The target was Acyl carrier protein type II from Actinomycetes.

Target sequence: MTQAPLDVRAQTARLVVEVVTEILPGVDPQLIGGKRHLKDLGADSVDRVEIIAALLDRTRVDAPMSDFSDLPDIDSLIDFLSGAPR

Starting nanobody, numbered sequentially along the chain: EVQLVESGGGLVQPGGSLRLSCAASGRTFSIVIMGWFRQAPGQEREFVALIEVPGGEPDYSDSAKGRFTISRDNAKNTVYLQMNSLKPEDTGVYFCAAFVNDGRFKMYWGQGTQVTVSS

Structure prediction before any mutation:
Amino acid sequence: MTQAPLDVRAQTARLVVEVVTEILPGVDPQLIGGKRHLKDLGADSVDRVEIIAALLDRTRVDAPMSDFSDLPDIDSLIDFLSGAPR
Amino acid sequence: EVQLVESGGGLVQPGGSLRLSCAASGRTFSIVIMGWFRQAPGQEREFVALIEVPGGEPDYSDSAKGRFTISRDNAKNTVYLQMNSLKPEDTGVYFCAAFVNDGRFKMYWGQGTQVTVSS
């Protein structure tokens, strides 16, 4: 109830869009979300690691990179980042 | 503004070991993560191991866990990858990477060092 309010999730989603567009500047920001995977947006494995590393740095989430390897889509990425301890 | 130089690659038999080194120079005080990626012919470059800087917690890909160990010498701004129990599927070019935050998040690469595990 108090651990990932809608404002935090919305802020995290906007941050994800910002980071993805910085690293993949040709992607339409409206596509950055939902049930799409970052690879569906043209991110290769290096791009995905770079995106995750940048997000961990900006959010200060205390989680290892490997926690992200099985996340199936961008919604799951946003949920993980918005709900994780800092 | 960060330069990375890898060394230690070579030809080794299956089951053997290699130790890779990567020395960082330039504006190294802004490095927040260092690590290793690898690329086999016809495949995309993939994550192998990362270590946070300073006081780093290592993080490994599934293929590296239990066989590879990343470590860092803070005084020399150098990371090492100890690779044990090598398999033919470990063959590829191993790239050192540094993730830098000095107002912008940026990733730097070395030129790579070839690791060949004969089948």

All structures and binding outcomes described here were computed, and none was measured.

The first variant was E52R/N101S. In the starting nanobody, E52 in CDR2 had no stable contact, and N101 in CDR3 hydrogen-bonded to target D57. Predicted affinity was higher, and the variant became the template. R52 hydrogen-bonded to the backbone of target A63 and S101 kept the bond to D57, although binder D59 lost one to target S66. Replacing an acid with a base may have suited this acidic target, but the two mutations were not tested separately.

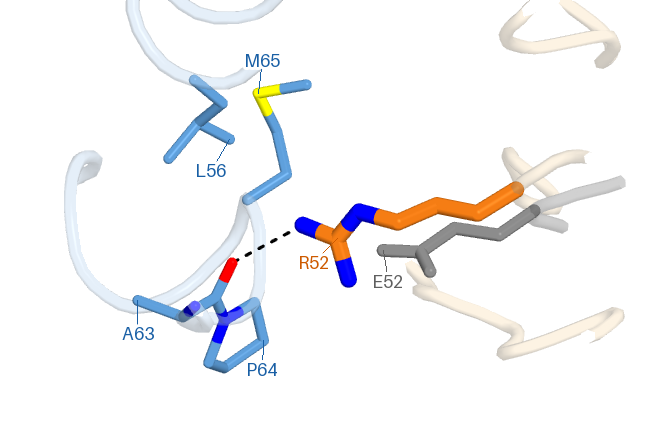
E52R is shown with target L56, A63, P64 and M65, with the old side chain in gray, the new one in orange and target residues in blue. The close-ups each come from a single predicted structure, whose polar contacts are dashed; only those that persist from model to model count as bonds in the text.

F99H/F105Y/M107F changed three CDR3 residues. F99 had packed against target E50 and A53, F105 against A54 and D57, and M107 against E50. The combination was predicted to strengthen binding greatly and was carried forward. H99 lay against target A54 and D57 and hydrogen-bonded to the latter. Y105 spread across target E18, V19, E22, I23, A54 and R58, with hydrogen bonds to E18 and R58. F107 covered target V49, E50 and A53 and bonded to E50 through its backbone, while binder K106 gained a salt bridge to E50. The gain probably came from this broader mix of ring packing and polar bonds.

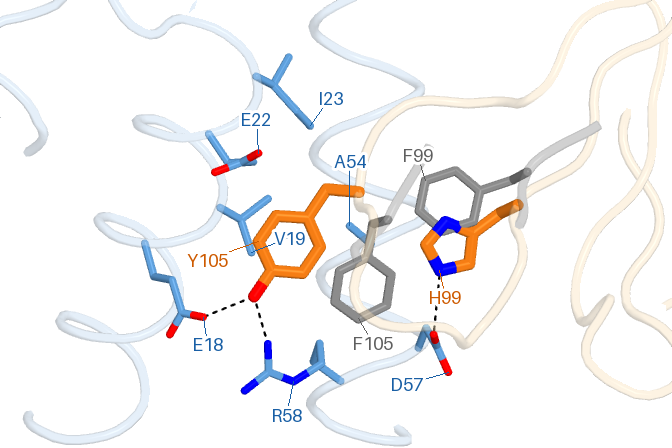
F105Y and F99H are shown with target E18, V19, E22, I23, A54, D57 and R58.

In V32F/K106R, the original CDR1 valine had touched only target D57, and the lysine had rested on I23 and formed a salt bridge with E50. This pair was expected to enhance affinity, so it became the template. F32 reached target L56, D57 and R60. R106 retained the lysine's contacts and added a salt bridge to target D47 and a hydrogen bond to the I23 backbone, while Y105 stopped packing against R58. Either the larger nonpolar surface or the extra polar bonds could have helped.

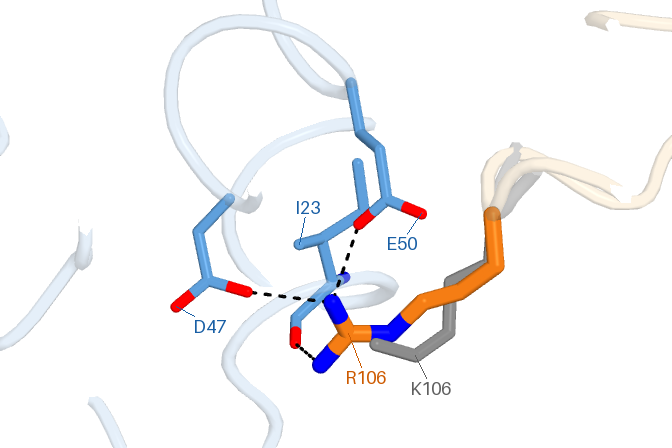
K106R is shown with target I23, D47 and E50.

F32W/L50F enlarged two side chains: F32, which sat against target L56, D57 and R60, and L50 in CDR2, which touched target M65. The result was computed to be unfavorable, and the template was retained. F50 added target V49 to its contacts, but W32 kept only D57. The indole may have fitted poorly where the phenyl ring had lain, though the extra bulk at binder position 50 could also have been responsible.

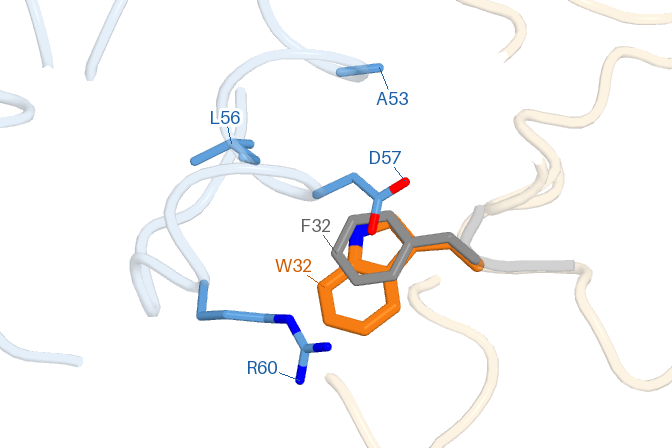
F32W is shown with target A53, L56, D57 and R60.

F107Y added a hydroxyl to the ring that covered target V49, E50 and A53. Predicted affinity was much lower, and F107 stayed. Y107 had the same packing partners and the same backbone hydrogen bond, so the contacts did not explain the drop. One possibility was that the hydroxyl sat in a tight space without a bonding partner.

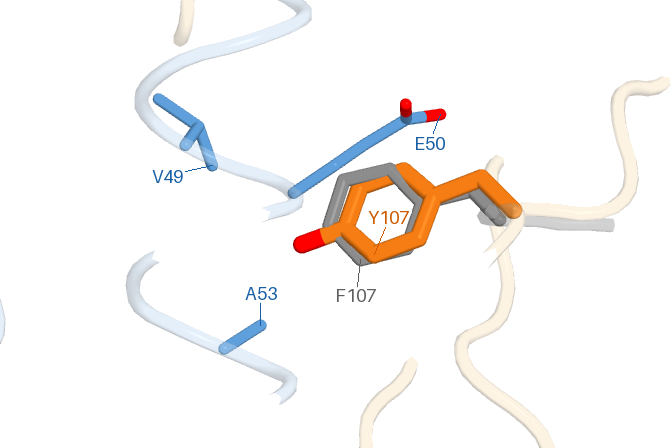
F107Y is shown with target V49, E50 and A53.

Y105W replaced the tyrosine that hydrogen-bonded to target E18 and R58 and lay over E18, V19, E22, I23 and A54. The variant was inferior by the score and was dropped. W105 packed against target E22, I23, A54 and R58, but made neither hydrogen bond and no longer reached E18 or V19. A larger ring apparently could not make up for the reach and bonding of the phenol.

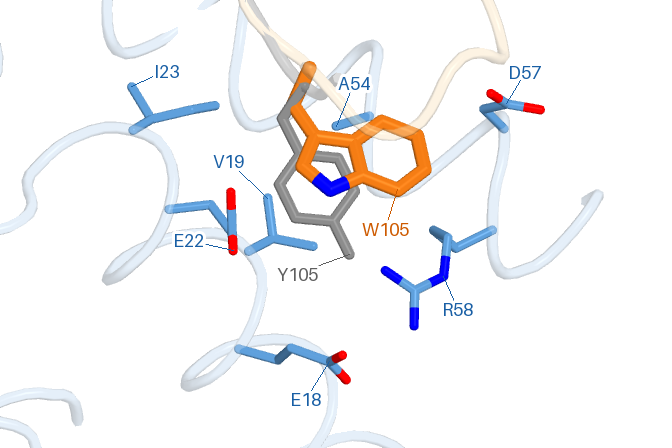
Y105W is shown with target E18, V19, E22, I23, A54, D57 and R58.

R106K reverted the arginine that bridged target D47 and E50 and both packed against and hydrogen-bonded to I23. Predicted affinity was essentially unchanged, and the template kept R106. The lysine preserved the E50 salt bridge and the packing on I23 and E50, but gave up the other two bonds. These therefore seemed dispensable, which suggested that V32F had supplied most of the gain from V32F/K106R.

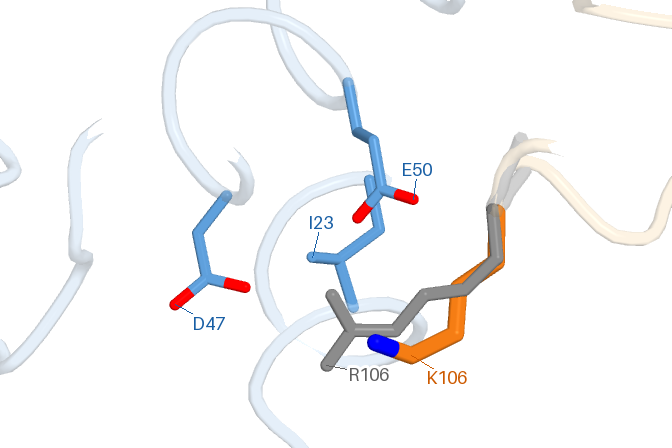
R106K is shown with target I23, D47 and E50.

The next variant was H99N/S101Y/Y105I. In the template, H99 touched target A53, A54 and D57, both H99 and S101 hydrogen-bonded to D57, and Y105 spanned the patch between E18 and R58. These mutations were expected to reduce affinity sharply and were not kept. N99 had no lasting contact, and I105 retained packing on target V19, E22, I23 and A54 but made no hydrogen bonds. Y101 still bonded to D57 and also packed against it, while binder F32 lost target L56. The removal of two rings, each with polar bonds, was the likeliest cause.

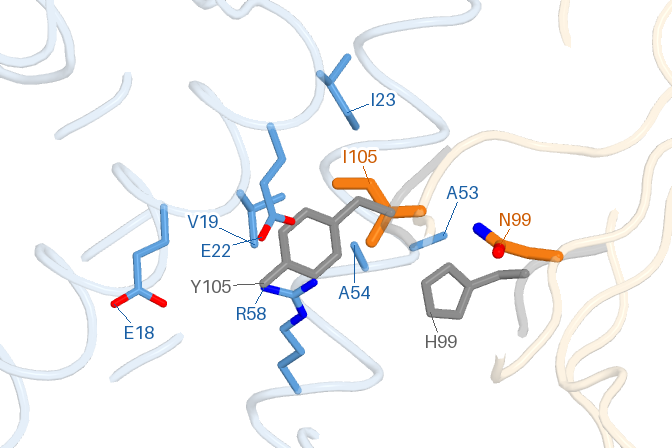
Y105I and H99N are shown with target E18, V19, E22, I23, A53, A54 and R58.

P58A/R104S altered one residue in CDR2 and one in CDR3, neither of which had a steady contact with the target. The pair was computed to be neutral, and the template stood. A58 and S104 also stayed out of contact, which probably explained the tolerance. Binder E57 came near the like-charged target D62 with no evident cost.

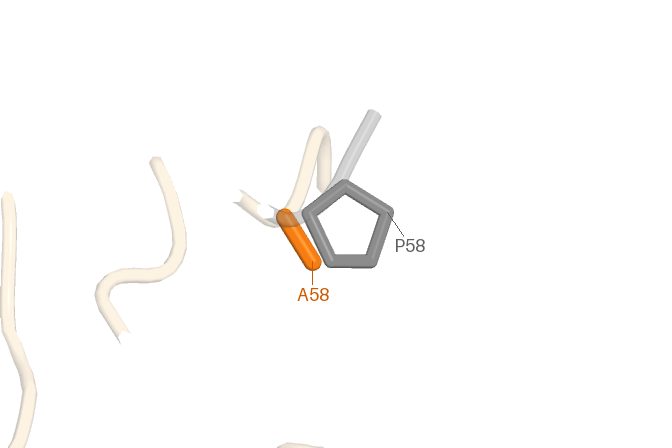
P58A is shown, with no target residue near enough to be drawn.

L50S/Y105F shortened the leucine that touched target M65 and removed the tyrosine hydroxyl from the site between target E18 and R58. It was predicted to weaken binding and was set aside. S50 only grazed M65, although binder D59 regained its bond to target S66. F105 preserved the tyrosine's packing but lost both hydrogen bonds. Reduced cover of the methionine, the missing hydroxyl, or both could have accounted for the decline.

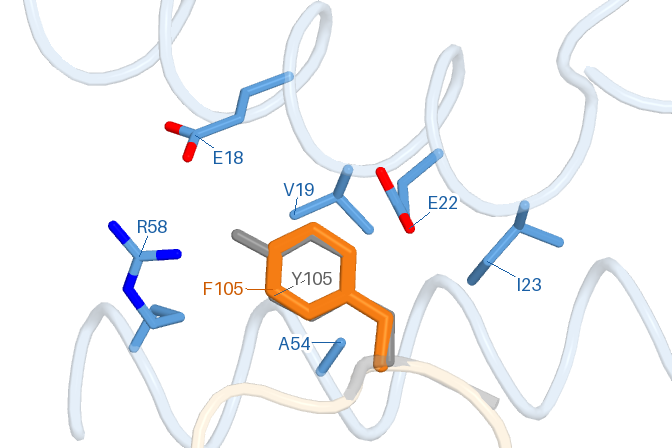
Y105F is shown with target E18, V19, E22, I23, A54 and R58.

D102G removed a CDR3 aspartate that had no stable contact with the target. The variant was superior by the score and became the template. G102 itself only brushed target D57, but Y105 gained a backbone hydrogen bond to target E22 and packed against R58 again. Glycine may have let the loop settle more closely, and removing a negative charge near an acidic surface may also have helped.

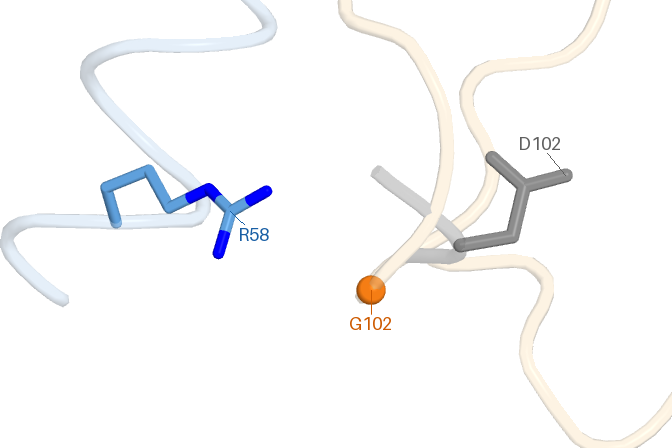
D102G is shown with target R58.

Y105E/F107V replaced two aromatic residues. Y105 had covered target E18, V19, E22, I23, A54 and R58, and F107 had covered V49, E50 and A53. The change was computed to be strongly unfavorable, so both rings were retained. The nanobody shifted on the target, leaving E105 with no persistent contact and V107 touching only E50. H99 picked up target A53 but lost A54 and its bond to D57, and F32 lost L56. Much of the packing surface was gone, and target E18 and E22 probably repelled the new glutamate.

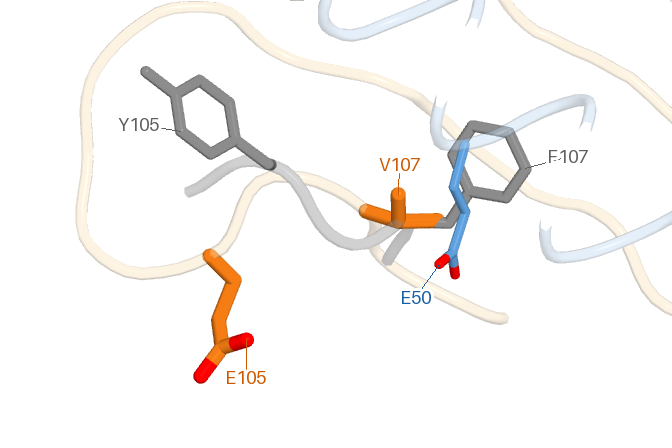
Y105E and F107V are shown with target E50, with the old binder overlaid on the new pose.

F32I/R52E/H99Y involved all three CDRs. F32 had rested on target L56 and D57, R52 had bonded to the A63 backbone, and H99 had touched A54 and bonded to D57. Predicted affinity fell steeply, and the template was unchanged. I32 reached only D57, and E52 made only glancing contact with target A63, P64 and M65. Y99 packed against A53, A54 and D57 without the hydrogen bond. G102 gained a backbone bond to D57, but Y105 and F107 both lost contacts. Several losses probably added up, including that at R52, since a carboxylate cannot donate a hydrogen bond to a backbone carbonyl.

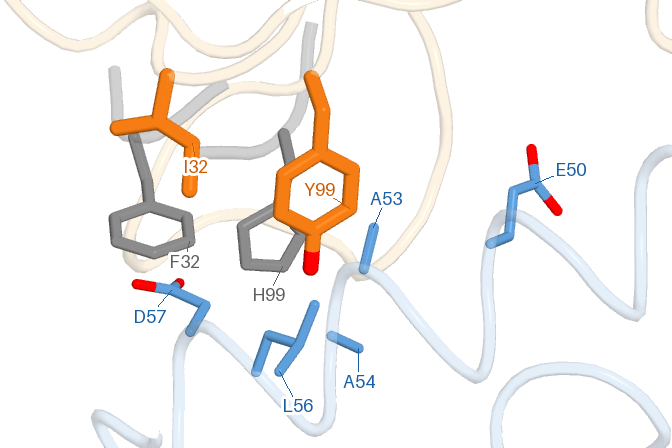
H99Y and F32I are shown with target E50, A53, A54, L56 and D57.

P58T returned to the CDR2 proline, which had no regular partner on the target. No appreciable change in affinity was expected, and the proline stayed. T58 made no steady contact either. Elsewhere, binder F32 gained target R60, binder D59 lost its packing on target P64, and binder E57 approached target D62. As with alanine, the side chain here seemed to matter little.

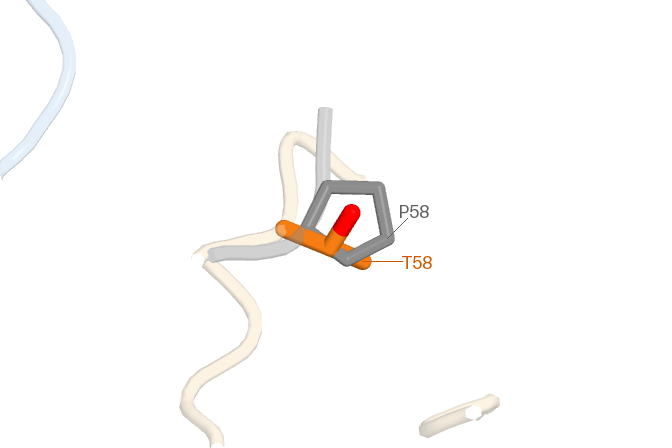
P58T is shown, with no target residue within drawing range.

R106N/F107R moved the positive charge one position along CDR3. R106 had engaged target I23, D47 and E50, and F107 had lain over V49, E50 and A53. The variant was far inferior by the score and was discarded. The nanobody adopted a different pose, in which N106 bonded to the backbone of target E22, while R107 formed salt bridges with target D44 and D47 and touched V46 and E50. New salt bridges apparently did not compensate for the loss of the ring and the original arrangement.

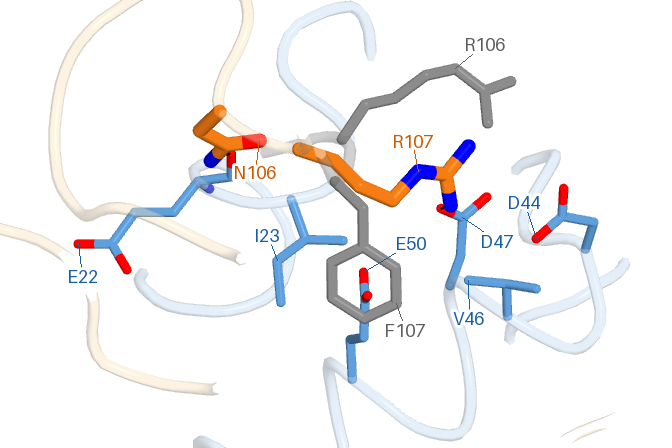
F107R and R106N are shown with target E22, I23, D44, V46, D47 and E50, with the old binder superimposed on the new pose.

In L50E/R106H, the mutations replaced the leucine against target M65 and the arginine that paired with target D47 and E50. They were predicted to weaken binding markedly and were not adopted. Binder E50 hydrogen-bonded to the M65 backbone in place of packing, and H106 had no stable contact. Binder F32 and I33 lost their packing, although binder E44 gained contacts with target S45 and R48, and D59 bonded to target S66. Histidine, shorter and mostly neutral, probably could not stand in for arginine as lysine had, and a charge beside the methionine may have added to the cost.

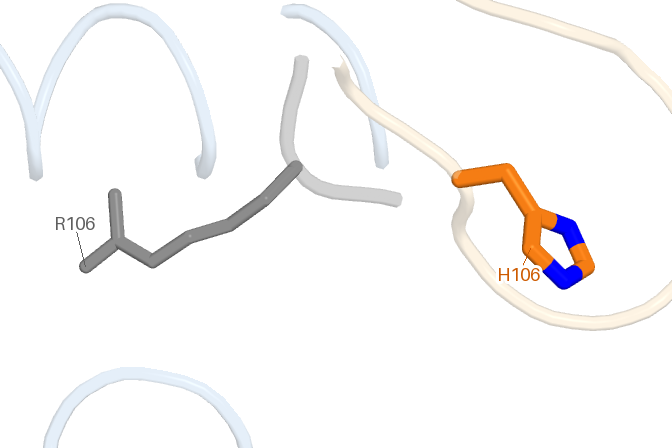
R106H is shown with the old binder overlaid on the new pose and no target residue close enough to appear.

The best design was the template established by D102G, carrying V32F/E52R/F99H/N101S/D102G/F105Y/K106R/M107F. Its predicted affinity was much higher than that of the starting nanobody, and its interface was modelled with confidence.

Final sequence: EVQLVESGGGLVQPGGSLRLSCAASGRTFSIFIMGWFRQAPGQEREFVALIRVPGGEPDYSDSAKGRFTISRDNAKNTVYLQMNSLKPEDTGVYFCAAHVSGGRYRFYWGQGTQVTVSS

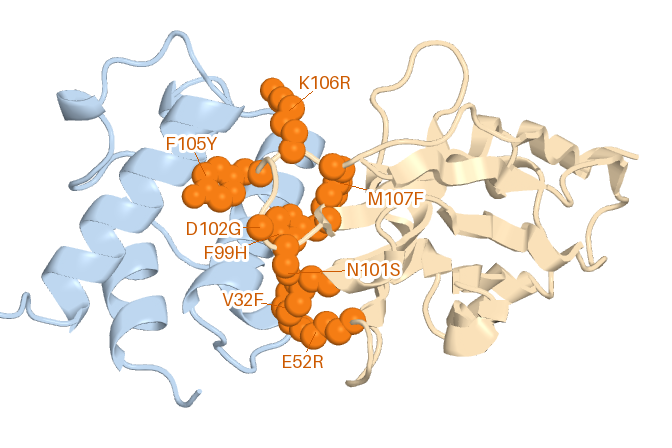
The final complex is shown with the target in pale blue, the binder in pale orange and the side chains that differ from the start as orange spheres.

Overall, the predictions favored a binder whose CDR3 laid rings across the target's helices and supplied hydrogen bond donors to the surrounding acids. Tyrosine suited binder position 105, where it covered target V19, I23 and A54 and bonded to E18. Phenylalanine suited position 107, over target V49, E50 and A53. Position 106 favored a long positive side chain paired with target E50, and arginine and lysine served about equally. Glycine was preferred to aspartate at 102. On evidence from combined mutations, the predictions also favored H99 and S101 bonding to target D57, F32 against L56 and D57, R52 at the A63 backbone, and L50 on M65. Framework F37, R45 and W109 covered target V46 and were never varied, while binder positions 58 and 104 tolerated the substitutions tried.

The predictions argued most directly against tyrosine at 107 and tryptophan at 105. Variants that replaced these rings with nonaromatic residues, removed the positive charge at 106, or put glutamate at binder position 50, 52 or 105 were all computed to be strongly unfavorable, though each carried more than one mutation.